The target was the J domain-containing protein from Frankia.

Target sequence: MGAKPSLYEVLGVPPDATADQIRHAYRAAARRTHPDAGGSAPAFARVNVAYRVLGDPGLRRRYDLRLADPGRPRTAGPSHPPTGSHHPQAGPYPPGGPHSPGERQAPP

Starting binder sequence: SPYARRLIALKSLRMQLVNLGFSKVKTFERQYKSLGISREDAIKVLKEAIVEAAASKDKEQQRNAKKLKKLLAKVQQ

Computed backbone of the complex, before any changes:
């Protein structure tokens, strides 16, 4: 496994895990990595980031869409948001649109 | 945005409190300080976490609400 782990792999669950499974996995991983239990602060932080995304249905859906995008740049780095995160696609969400499909080419 | 980062930090603390149920003051202080959250904001979030955990259908969150109430009493002494 040479690539950086997915948020699912950080929690030790499959990508089709239910919300309950993700919550239970989060608790187990968080307790294991907690500095009070002899874990490391960086590991605990990674677990908390993973659950912040996967424990929220909207954020999870957006994360899953990014995983499915084969054109996603690896060098932009899952751990390095691009400088200036704002792409020239600040194309406009038209005034009548209830949301923007920023998922086309706008990784965070 | 500094505002968005603040909201993310507050949500992260609330998420940890509800799911993990810290019982010790020093654990709570370490966590909110590591997230850059003031003591005043952390206490507000703790009160919110108690309400959320107590209303949860999840039995472990319900048990955590009791732990968090004891933590709040200790923090406010």
């Amino acid at each position: 496994m040479g690539a950086k782990p997915s948020l699912y792999e950080v929690l030790g669950v499959p990508p089709d895990a239910t919300a309950d499974q993700i919550r239970h996995a989060y608790r187990a991983a968080a307790r294991r990595t907690h500095p009070d239990a002899g874990g490391s602060a960086p590991a605990f932080a990674r677990v908390n980031v993973a659950y912040r995304v996967l424990g929220d249905p909207g954020l999870r859906r957006r994360y899953d869409l990014r995983l499915a995008d084969p054109g996603r740049p690896r060098t932009a780095g899952p751990s390095h948001p691009p400088t200036g995160s704002h792409h020239p696609q600040a194309g406009p969400y038209p005034p009548g649109g209830p949301h923007s499909p920023g998922e086309r080419q706008a990784p965070p | 945005s500094p505002y968005a980062r603040r909201l993310i930090a507050l949500k992260s603390l609330r998420m940890q409190l509800v799911n993990l149920g810290f019982s010790k003051v020093k654990t709570f202080e370490r966590q909110y300080k590591s997230l850059g959250i003031s003591r005043e904001d952390a206490i507000k979030v703790l009160k919110e976490a108690i309400v959320e955990a107590a209303a949860s259908k999840d039995k472990e969150q319900q048990r955590n609400a009791k732990k968090l109430k004891k933590l709040l009493a200790k923090v406010q002494q």

All structures, and all judgments of stronger, weaker or unchanged binding, were computed rather than measured.

## Variant 1: Gln61 to Glu

The Gln61 to Glu variant was predicted to bind more tightly than the starting sequence. Gln61, in the binder's fourth helix, had only grazed target Arg23 and Arg27. Glutamate, similar in size but negatively charged, formed a salt bridge with Arg27 as the binder shifted. That pairing probably explained the gain, and this variant became the parent sequence.

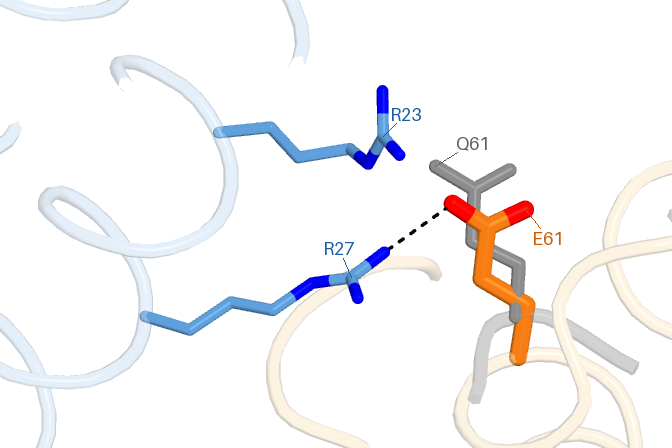
Gln61 to Glu beside target Arg23 and Arg27, with the old side chain gray, the new one orange and target residues blue. Each close-up shows one of several predicted models, with close polar atoms joined by dashes; only those that persist from model to model count as bonds in the text.

## Variant 2: Gln16 to Lys

Given Gln16 to Lys, the model expected diminished binding. Both side chains, projecting from the binder's first helix, rested against target Phe44 and Asn48, although the binder moved. These contacts did not explain the loss, but added positive charge may have suited this arginine-rich surface poorly. The parent sequence was kept.

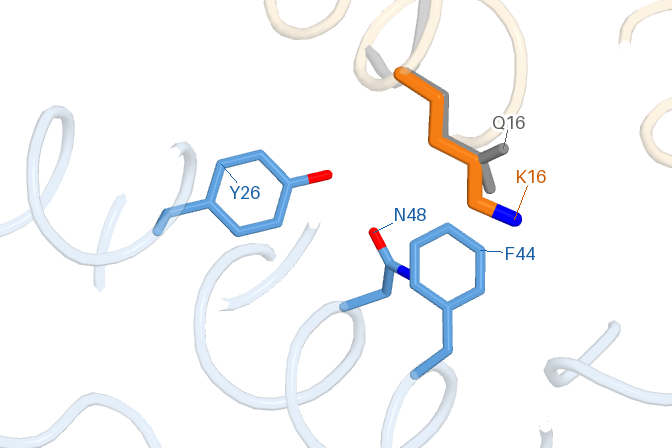
Gln16 to Lys near target Tyr26, Phe44 and Asn48, with the old binder superimposed on the new pose.

## Variant 3: Met15 to Pro, Glu61 to Leu

Met15 to Pro and Glu61 to Leu were modeled together and appeared to impair binding severely. Binder Met15 had lain against target Asn48, Tyr51 and Arg52, and Glu61 had paired with target Arg27. The variant could not be placed reliably. Proline disrupts helical hydrogen bonding and leucine cannot form a salt bridge, so either could have been responsible. Both were discarded.

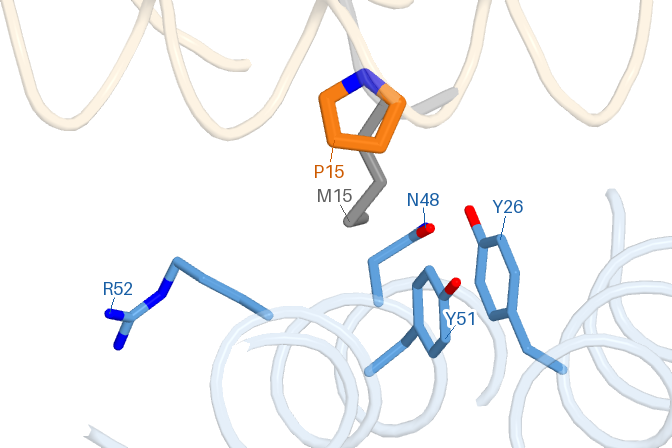
Met15 to Pro, overlaid on the earlier pose, near target Tyr26, Asn48, Tyr51 and Arg52.

## Variant 4: Lys11 to Glu, Glu60 to Met

This double variant was predicted to bind less tightly than the parent sequence. Position 11, in the first helix, made no lasting target contact with either side chain. In the fourth helix, Met60 still leaned on target Arg27 but lacked glutamate's salt bridges to Arg27 and Arg31. The binder also moved. Neither replacement could be blamed individually, and neither was kept.

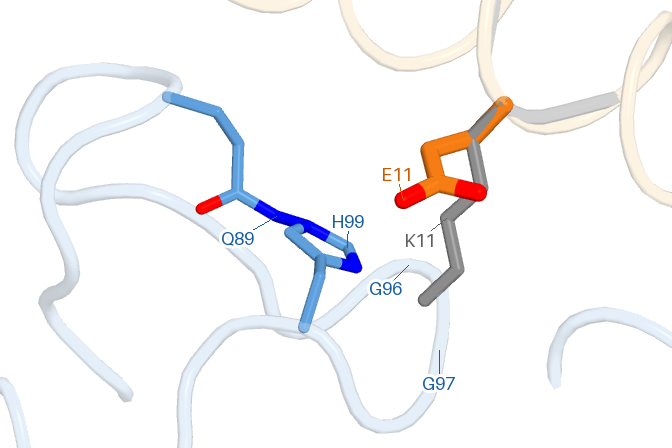
Lys11 to Glu near target Gln89, Gly96, Gly97 and His99, with the old binder superimposed on the new pose.

## Variant 5: Leu20 to Lys

With Leu20 to Lys, the model expected far weaker binding. Leu20, in the binder's first helix, had nestled against target Ala30 and Phe44, whereas the lysine variant found no credible binding position. A charged group probably could not be accommodated on this nonpolar patch. Leucine stayed.

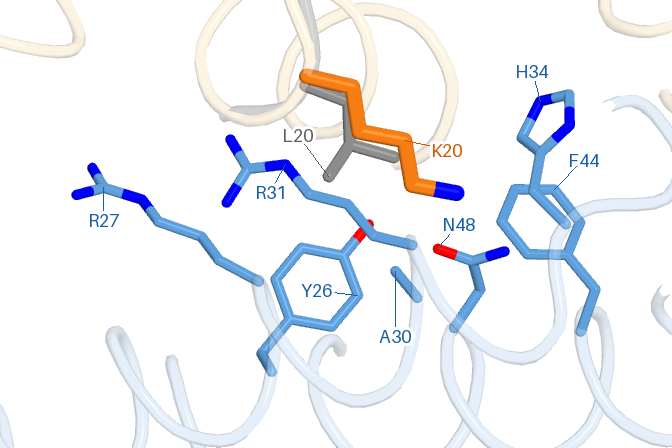
Leu20 to Lys, overlaid on the earlier pose, near target Ala30, Phe44 and their neighbors.

## Variant 6: Ser12 to Asp, Asp41 to Glu

Modeling Ser12 to Asp with Asp41 to Glu suggested enhanced binding. Ser12, in the first helix, had made no steady contact, but aspartate formed a salt bridge with target Arg52 as the binder adjusted its position. Position 41, in the third helix, had no steady contact before or after. The bridge was the likelier cause, though this variant did not isolate it. Both replacements entered the parent sequence.

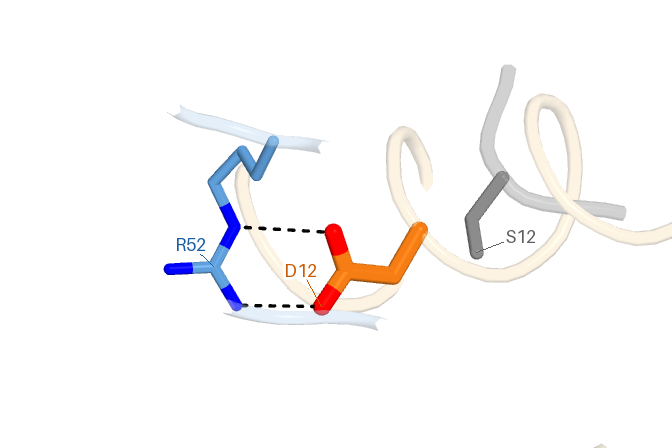
Ser12 to Asp beside target Arg52.

## Variant 7: Glu61 to Tyr

The Glu61 to Tyr variant was expected to bind less tightly than the parent sequence. The tyrosine lay against target Arg23, but the salt bridge to target Arg27 was gone. Aromatic rings can interact well with arginine, yet here that seemed a poor exchange for an opposite charge. Glutamate was retained.

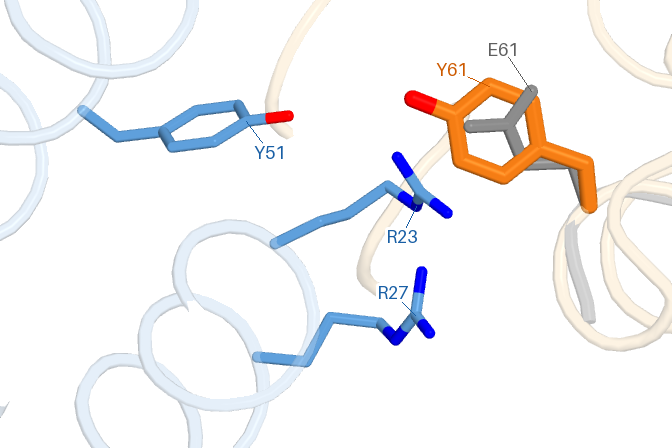
Glu61 to Tyr near target Arg23, Arg27 and Tyr51.

## Variant 8: Phe22 to Met

Given Phe22 to Met, the model expected essentially unaltered binding. Methionine lost the contact that this loop residue had made with target His34. However, the binder shifted, and its Met15, Asn19 and Leu20 gained contacts with target Arg52, Arg27 and Tyr26, respectively, which may have compensated. The parent sequence stood.

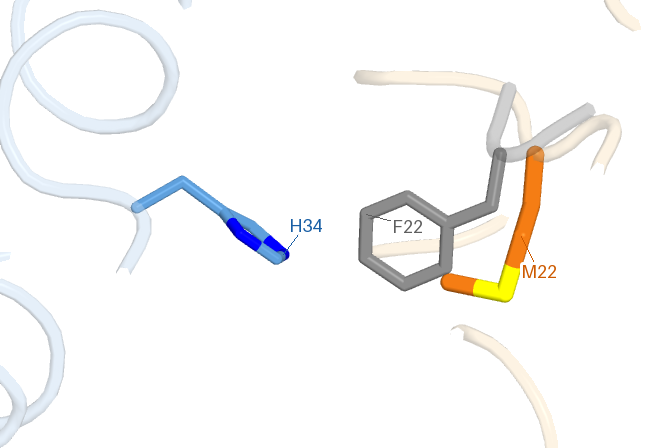
Phe22 to Met beside target His34.

## Variant 9: Asn19 to Asp

Asn19 to Asp appeared in the model to impair binding greatly. Asn19, in the first helix, had touched target Tyr26 and formed a hydrogen bond with Arg27 and a backbone hydrogen bond with Arg31. Aspartate lost those bonds, instead forming a salt bridge with Arg27 and touching Tyr26 and Tyr51. The new bridge perhaps could not repay the lost bonds and the cost of shielding a charge from water. Asparagine stayed.

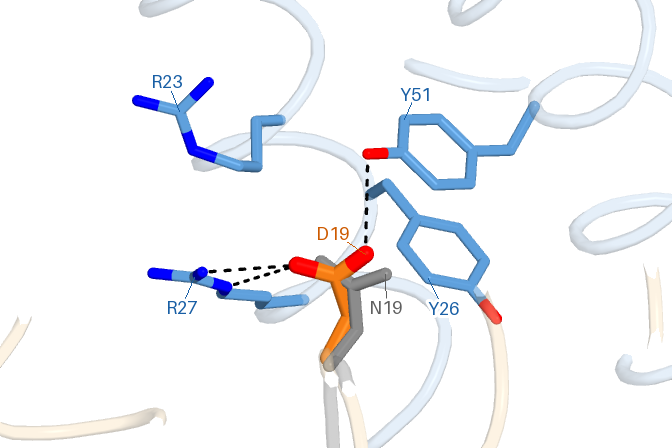
Asn19 to Asp among target Arg23, Tyr26, Arg27 and Tyr51.

## Variant 10: Gln31 to Ala

The Gln31 to Ala variant was predicted to bind about as well as the parent sequence. Shortening this side chain in the binder's second helix removed its contact with target Phe44, while a shift brought binder Met15 against target Arg52. The lost contact seemed minor or easily offset. Alanine was not adopted.

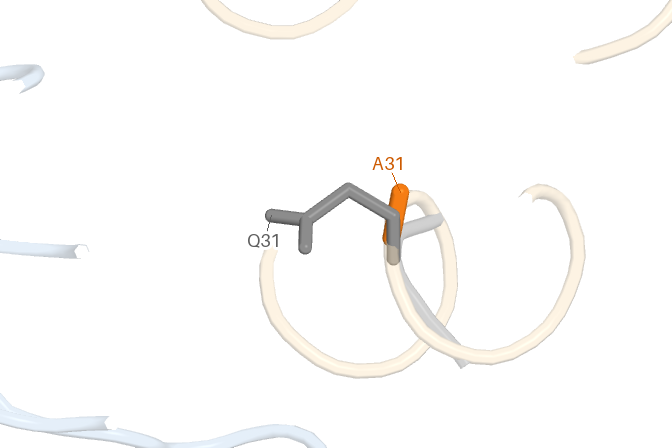
Gln31 to Ala, with the old binder superimposed on the new pose and no target residue close enough to draw.

## Variant 11: Asp12 to Asn

For Asp12 to Asn, the model anticipated weaker binding. Asparagine, nearly the same shape but uncharged, lost the salt bridge to target Arg52 and merely brushed target Asn48. This supported the inference that negative charge at position 12 had driven the gain in variant 6. Aspartate remained.

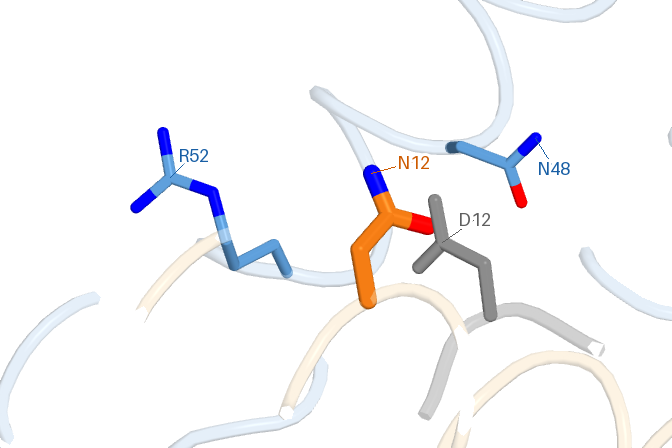
Asp12 to Asn near target Asn48 and Arg52.

## Variant 12: Asp58 to Asn, Glu61 to Lys

Modeled together, Asp58 to Asn and Glu61 to Lys appeared to weaken binding sharply. Asp58, in a binder loop, had formed salt bridges with target Arg23 and Arg27, whereas asparagine only skimmed Arg23. Lys61 lost the bridge to Arg27 and placed a positive charge against Arg23. The binder moved, and its Asn19 exchanged hydrogen bonds. Lost attraction and added repulsion probably both mattered, and the pair was dropped.

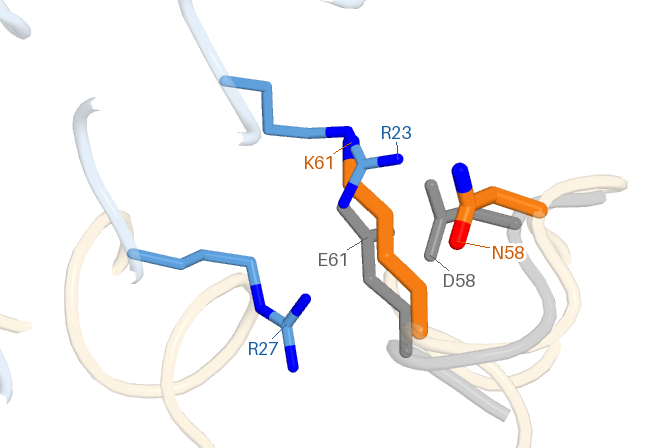
Glu61 to Lys and Asp58 to Asn beside target Arg23 and Arg27.

## Variant 13: Glu61 to Lys

The Glu61 to Lys variant was predicted to bind far less tightly than the parent sequence. Lysine made no steady target contact, and binder Asn19 lost its hydrogen bonds to target Arg27 and Arg31. New contacts from binder Met15 and Leu20 apparently did not compensate. This reversal alone thus sufficed for a large predicted loss like that of variant 12, and it was discarded.

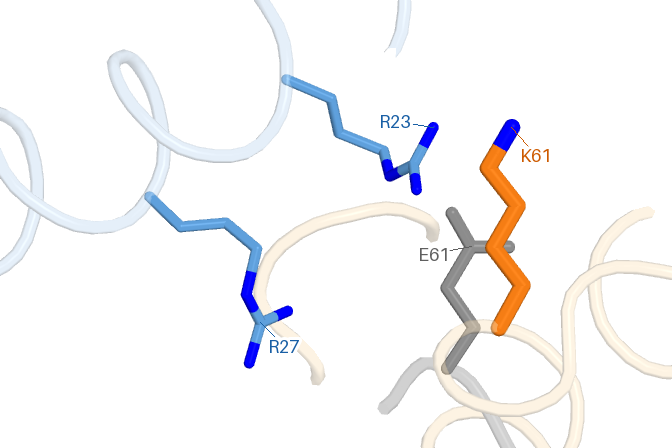
Glu61 to Lys near target Arg23 and Arg27.

## Variant 14: Phe22 to Lys

Given Phe22 to Lys, the model expected little change in binding. Lysine, like phenylalanine, lay against target His34, and the shifted binder added a contact between its Met15 and target Arg52. This loop position seemed to tolerate quite different side chains. The parent sequence was unchanged.

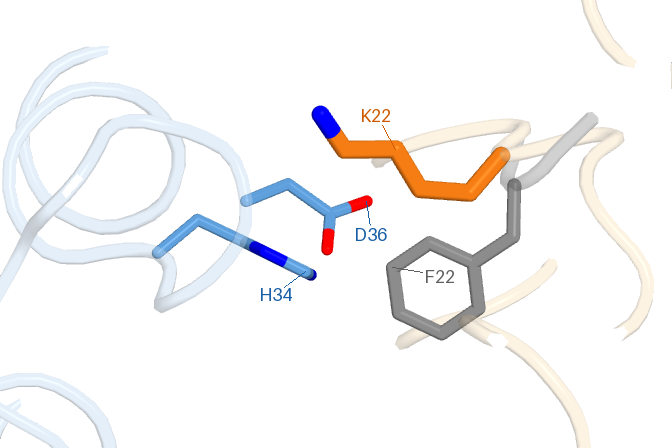
Phe22 to Lys near target His34 and Asp36, with the old binder superimposed on the new pose.

## Variant 15: Glu60 to Thr

Glu60 to Thr appeared to leave modeled binding unaffected. Threonine still touched target Arg27 but gave up the salt bridges to Arg27 and Arg31. Those bridges therefore seemed dispensable, which cautioned against blaming their loss for the result of variant 4. With no gain, glutamate stayed.

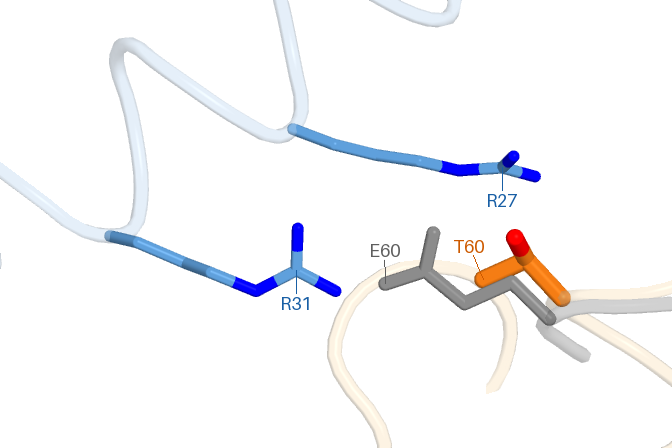
Glu60 to Thr beside target Arg27 and Arg31.

## Variant 16: Asp58 to Lys

The Asp58 to Lys variant was expected to bind less tightly than the parent sequence. Salt bridges to target Arg23 and Arg27 gave way to a like-charge contact with Arg23. Binder Glu60 and Glu61 also lost their bridges to target Arg31 and Arg27, respectively. The reversal seemed to unsettle the whole acidic cluster and was not kept.

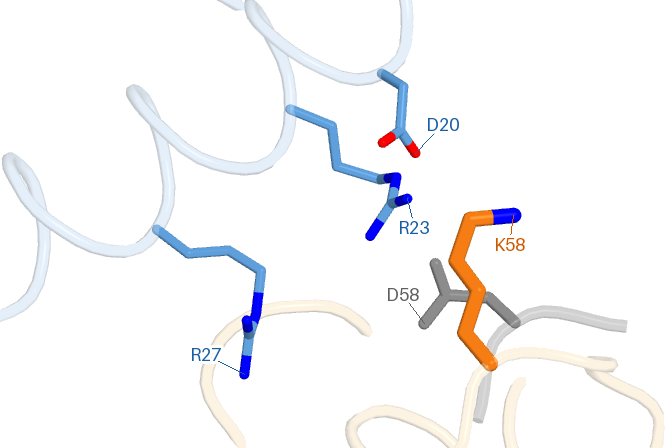
Asp58 to Lys near target Asp20, Arg23 and Arg27.

## Variant 17: Gln31 to Asn, Glu60 to Gly

With Gln31 to Asn and Glu60 to Gly, the model expected reduced binding. The binder shifted, its shorter Asn31 scarcely reached target His34 and Phe44, and Gly60 lost all steady contact. Each position had tolerated another replacement, so the cause was uncertain. Glycine may have loosened the fourth helix or cost a useful contact with target Arg27. Neither replacement was retained.

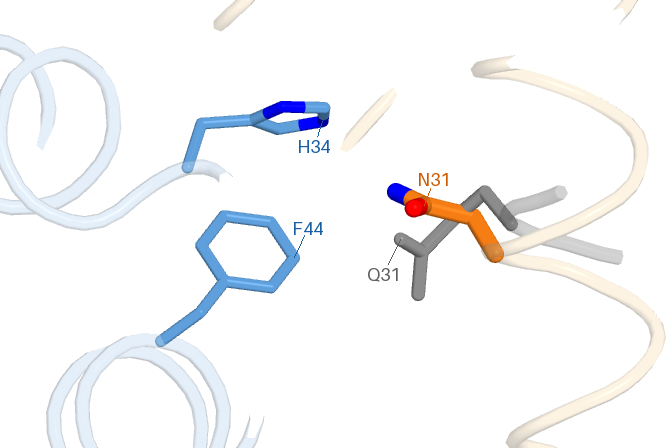
Gln31 to Asn near target His34 and Phe44.

## Variant 18: Leu20 to Trp

Leu20 to Trp was modeled as severely impairing binding. Leucine had touched target Arg27, Ala30 and Phe44. Tryptophan instead lay against Arg31 and His34, hydrogen bonding to the latter. The adjoining binder loop gained backbone hydrogen bonds, but binder Gln16, Asn19 and Glu60 each lost a contact. The ring was probably too bulky for leucine's site, and leucine remained.

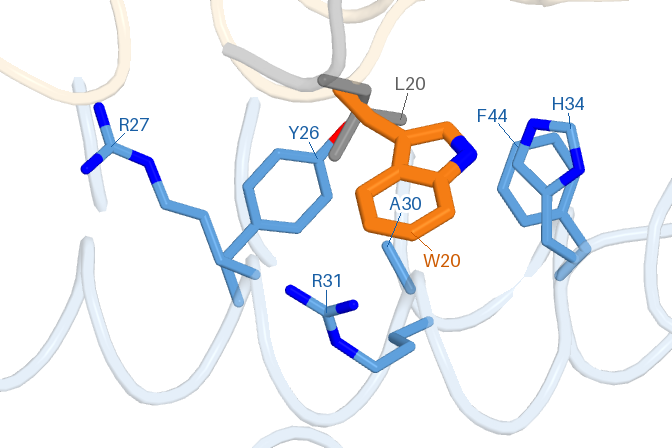
Leu20 to Trp among target Tyr26, Arg27, Ala30, Arg31, His34 and Phe44.

## Variant 19: Phe22 to Tyr

The Phe22 to Tyr variant was predicted to bind more tightly than the parent sequence. Tyrosine preserved the contact with target His34 and added a hydrogen bond to it. Binder Lys11 and Met15 gained contact with target Arg52, and binder Gln31 with His34, while binder Gln16 lost touch with target Asn48. The hydrogen bond, which phenylalanine, methionine and lysine had not made, plausibly explained the gain. Tyrosine was carried forward.

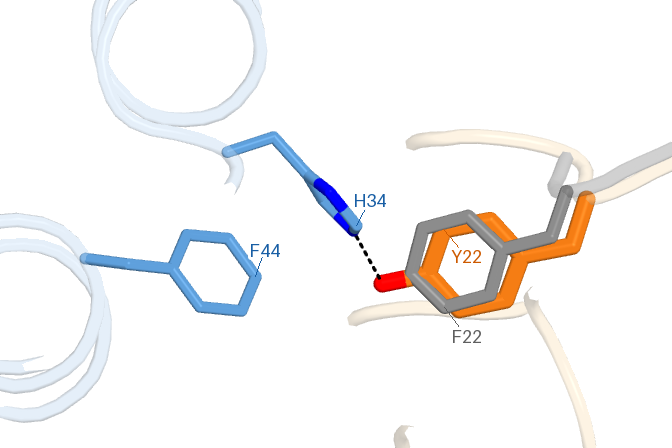
Phe22 to Tyr near target His34 and Phe44.

## What the predictions favored

Variant 19 was the best design overall, combining Ser12 to Asp, Phe22 to Tyr, Asp41 to Glu and Gln61 to Glu. Its interface was modeled with confidence, and its predicted binding far exceeded that of the starting design.

Final binder sequence: SPYARRLIALKDLRMQLVNLGYSKVKTFERQYKSLGISREEAIKVLKEAIVEAAASKDKEEQRNAKKLKKLLAKVQQ

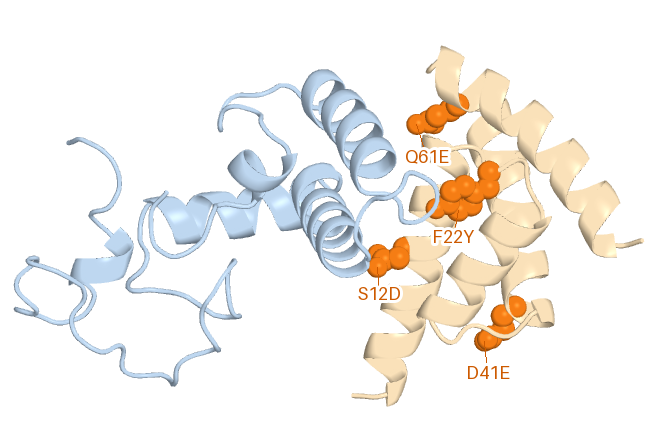
The final complex, with the target pale blue, the binder pale orange and side chains that differ from the start as orange spheres.

The predictions favored well-placed acids facing the target's arginines: binder Asp58 and Glu61 at Arg23 and Arg27, and binder Asp12 at Arg52. Between these, they favored a neutral Asn19 for hydrogen bonding and a medium-sized, nonpolar Leu20 against target Ala30 and Phe44. Position 22 was tolerant but did best with tyrosine bonded to target His34, while binder positions 31 and 60 accepted alanine and threonine, respectively. Binder Met15 lay against target Asn48, Tyr51 and Arg52, and binder Thr27 and Arg30 engaged target Asp36, but none was tested alone.

The predictions disfavored lysine at binder positions 16, 20, 58 and 61, loss of charge at 12 or 61, excess bulk at 20, and aspartate at 19, even though it formed a salt bridge.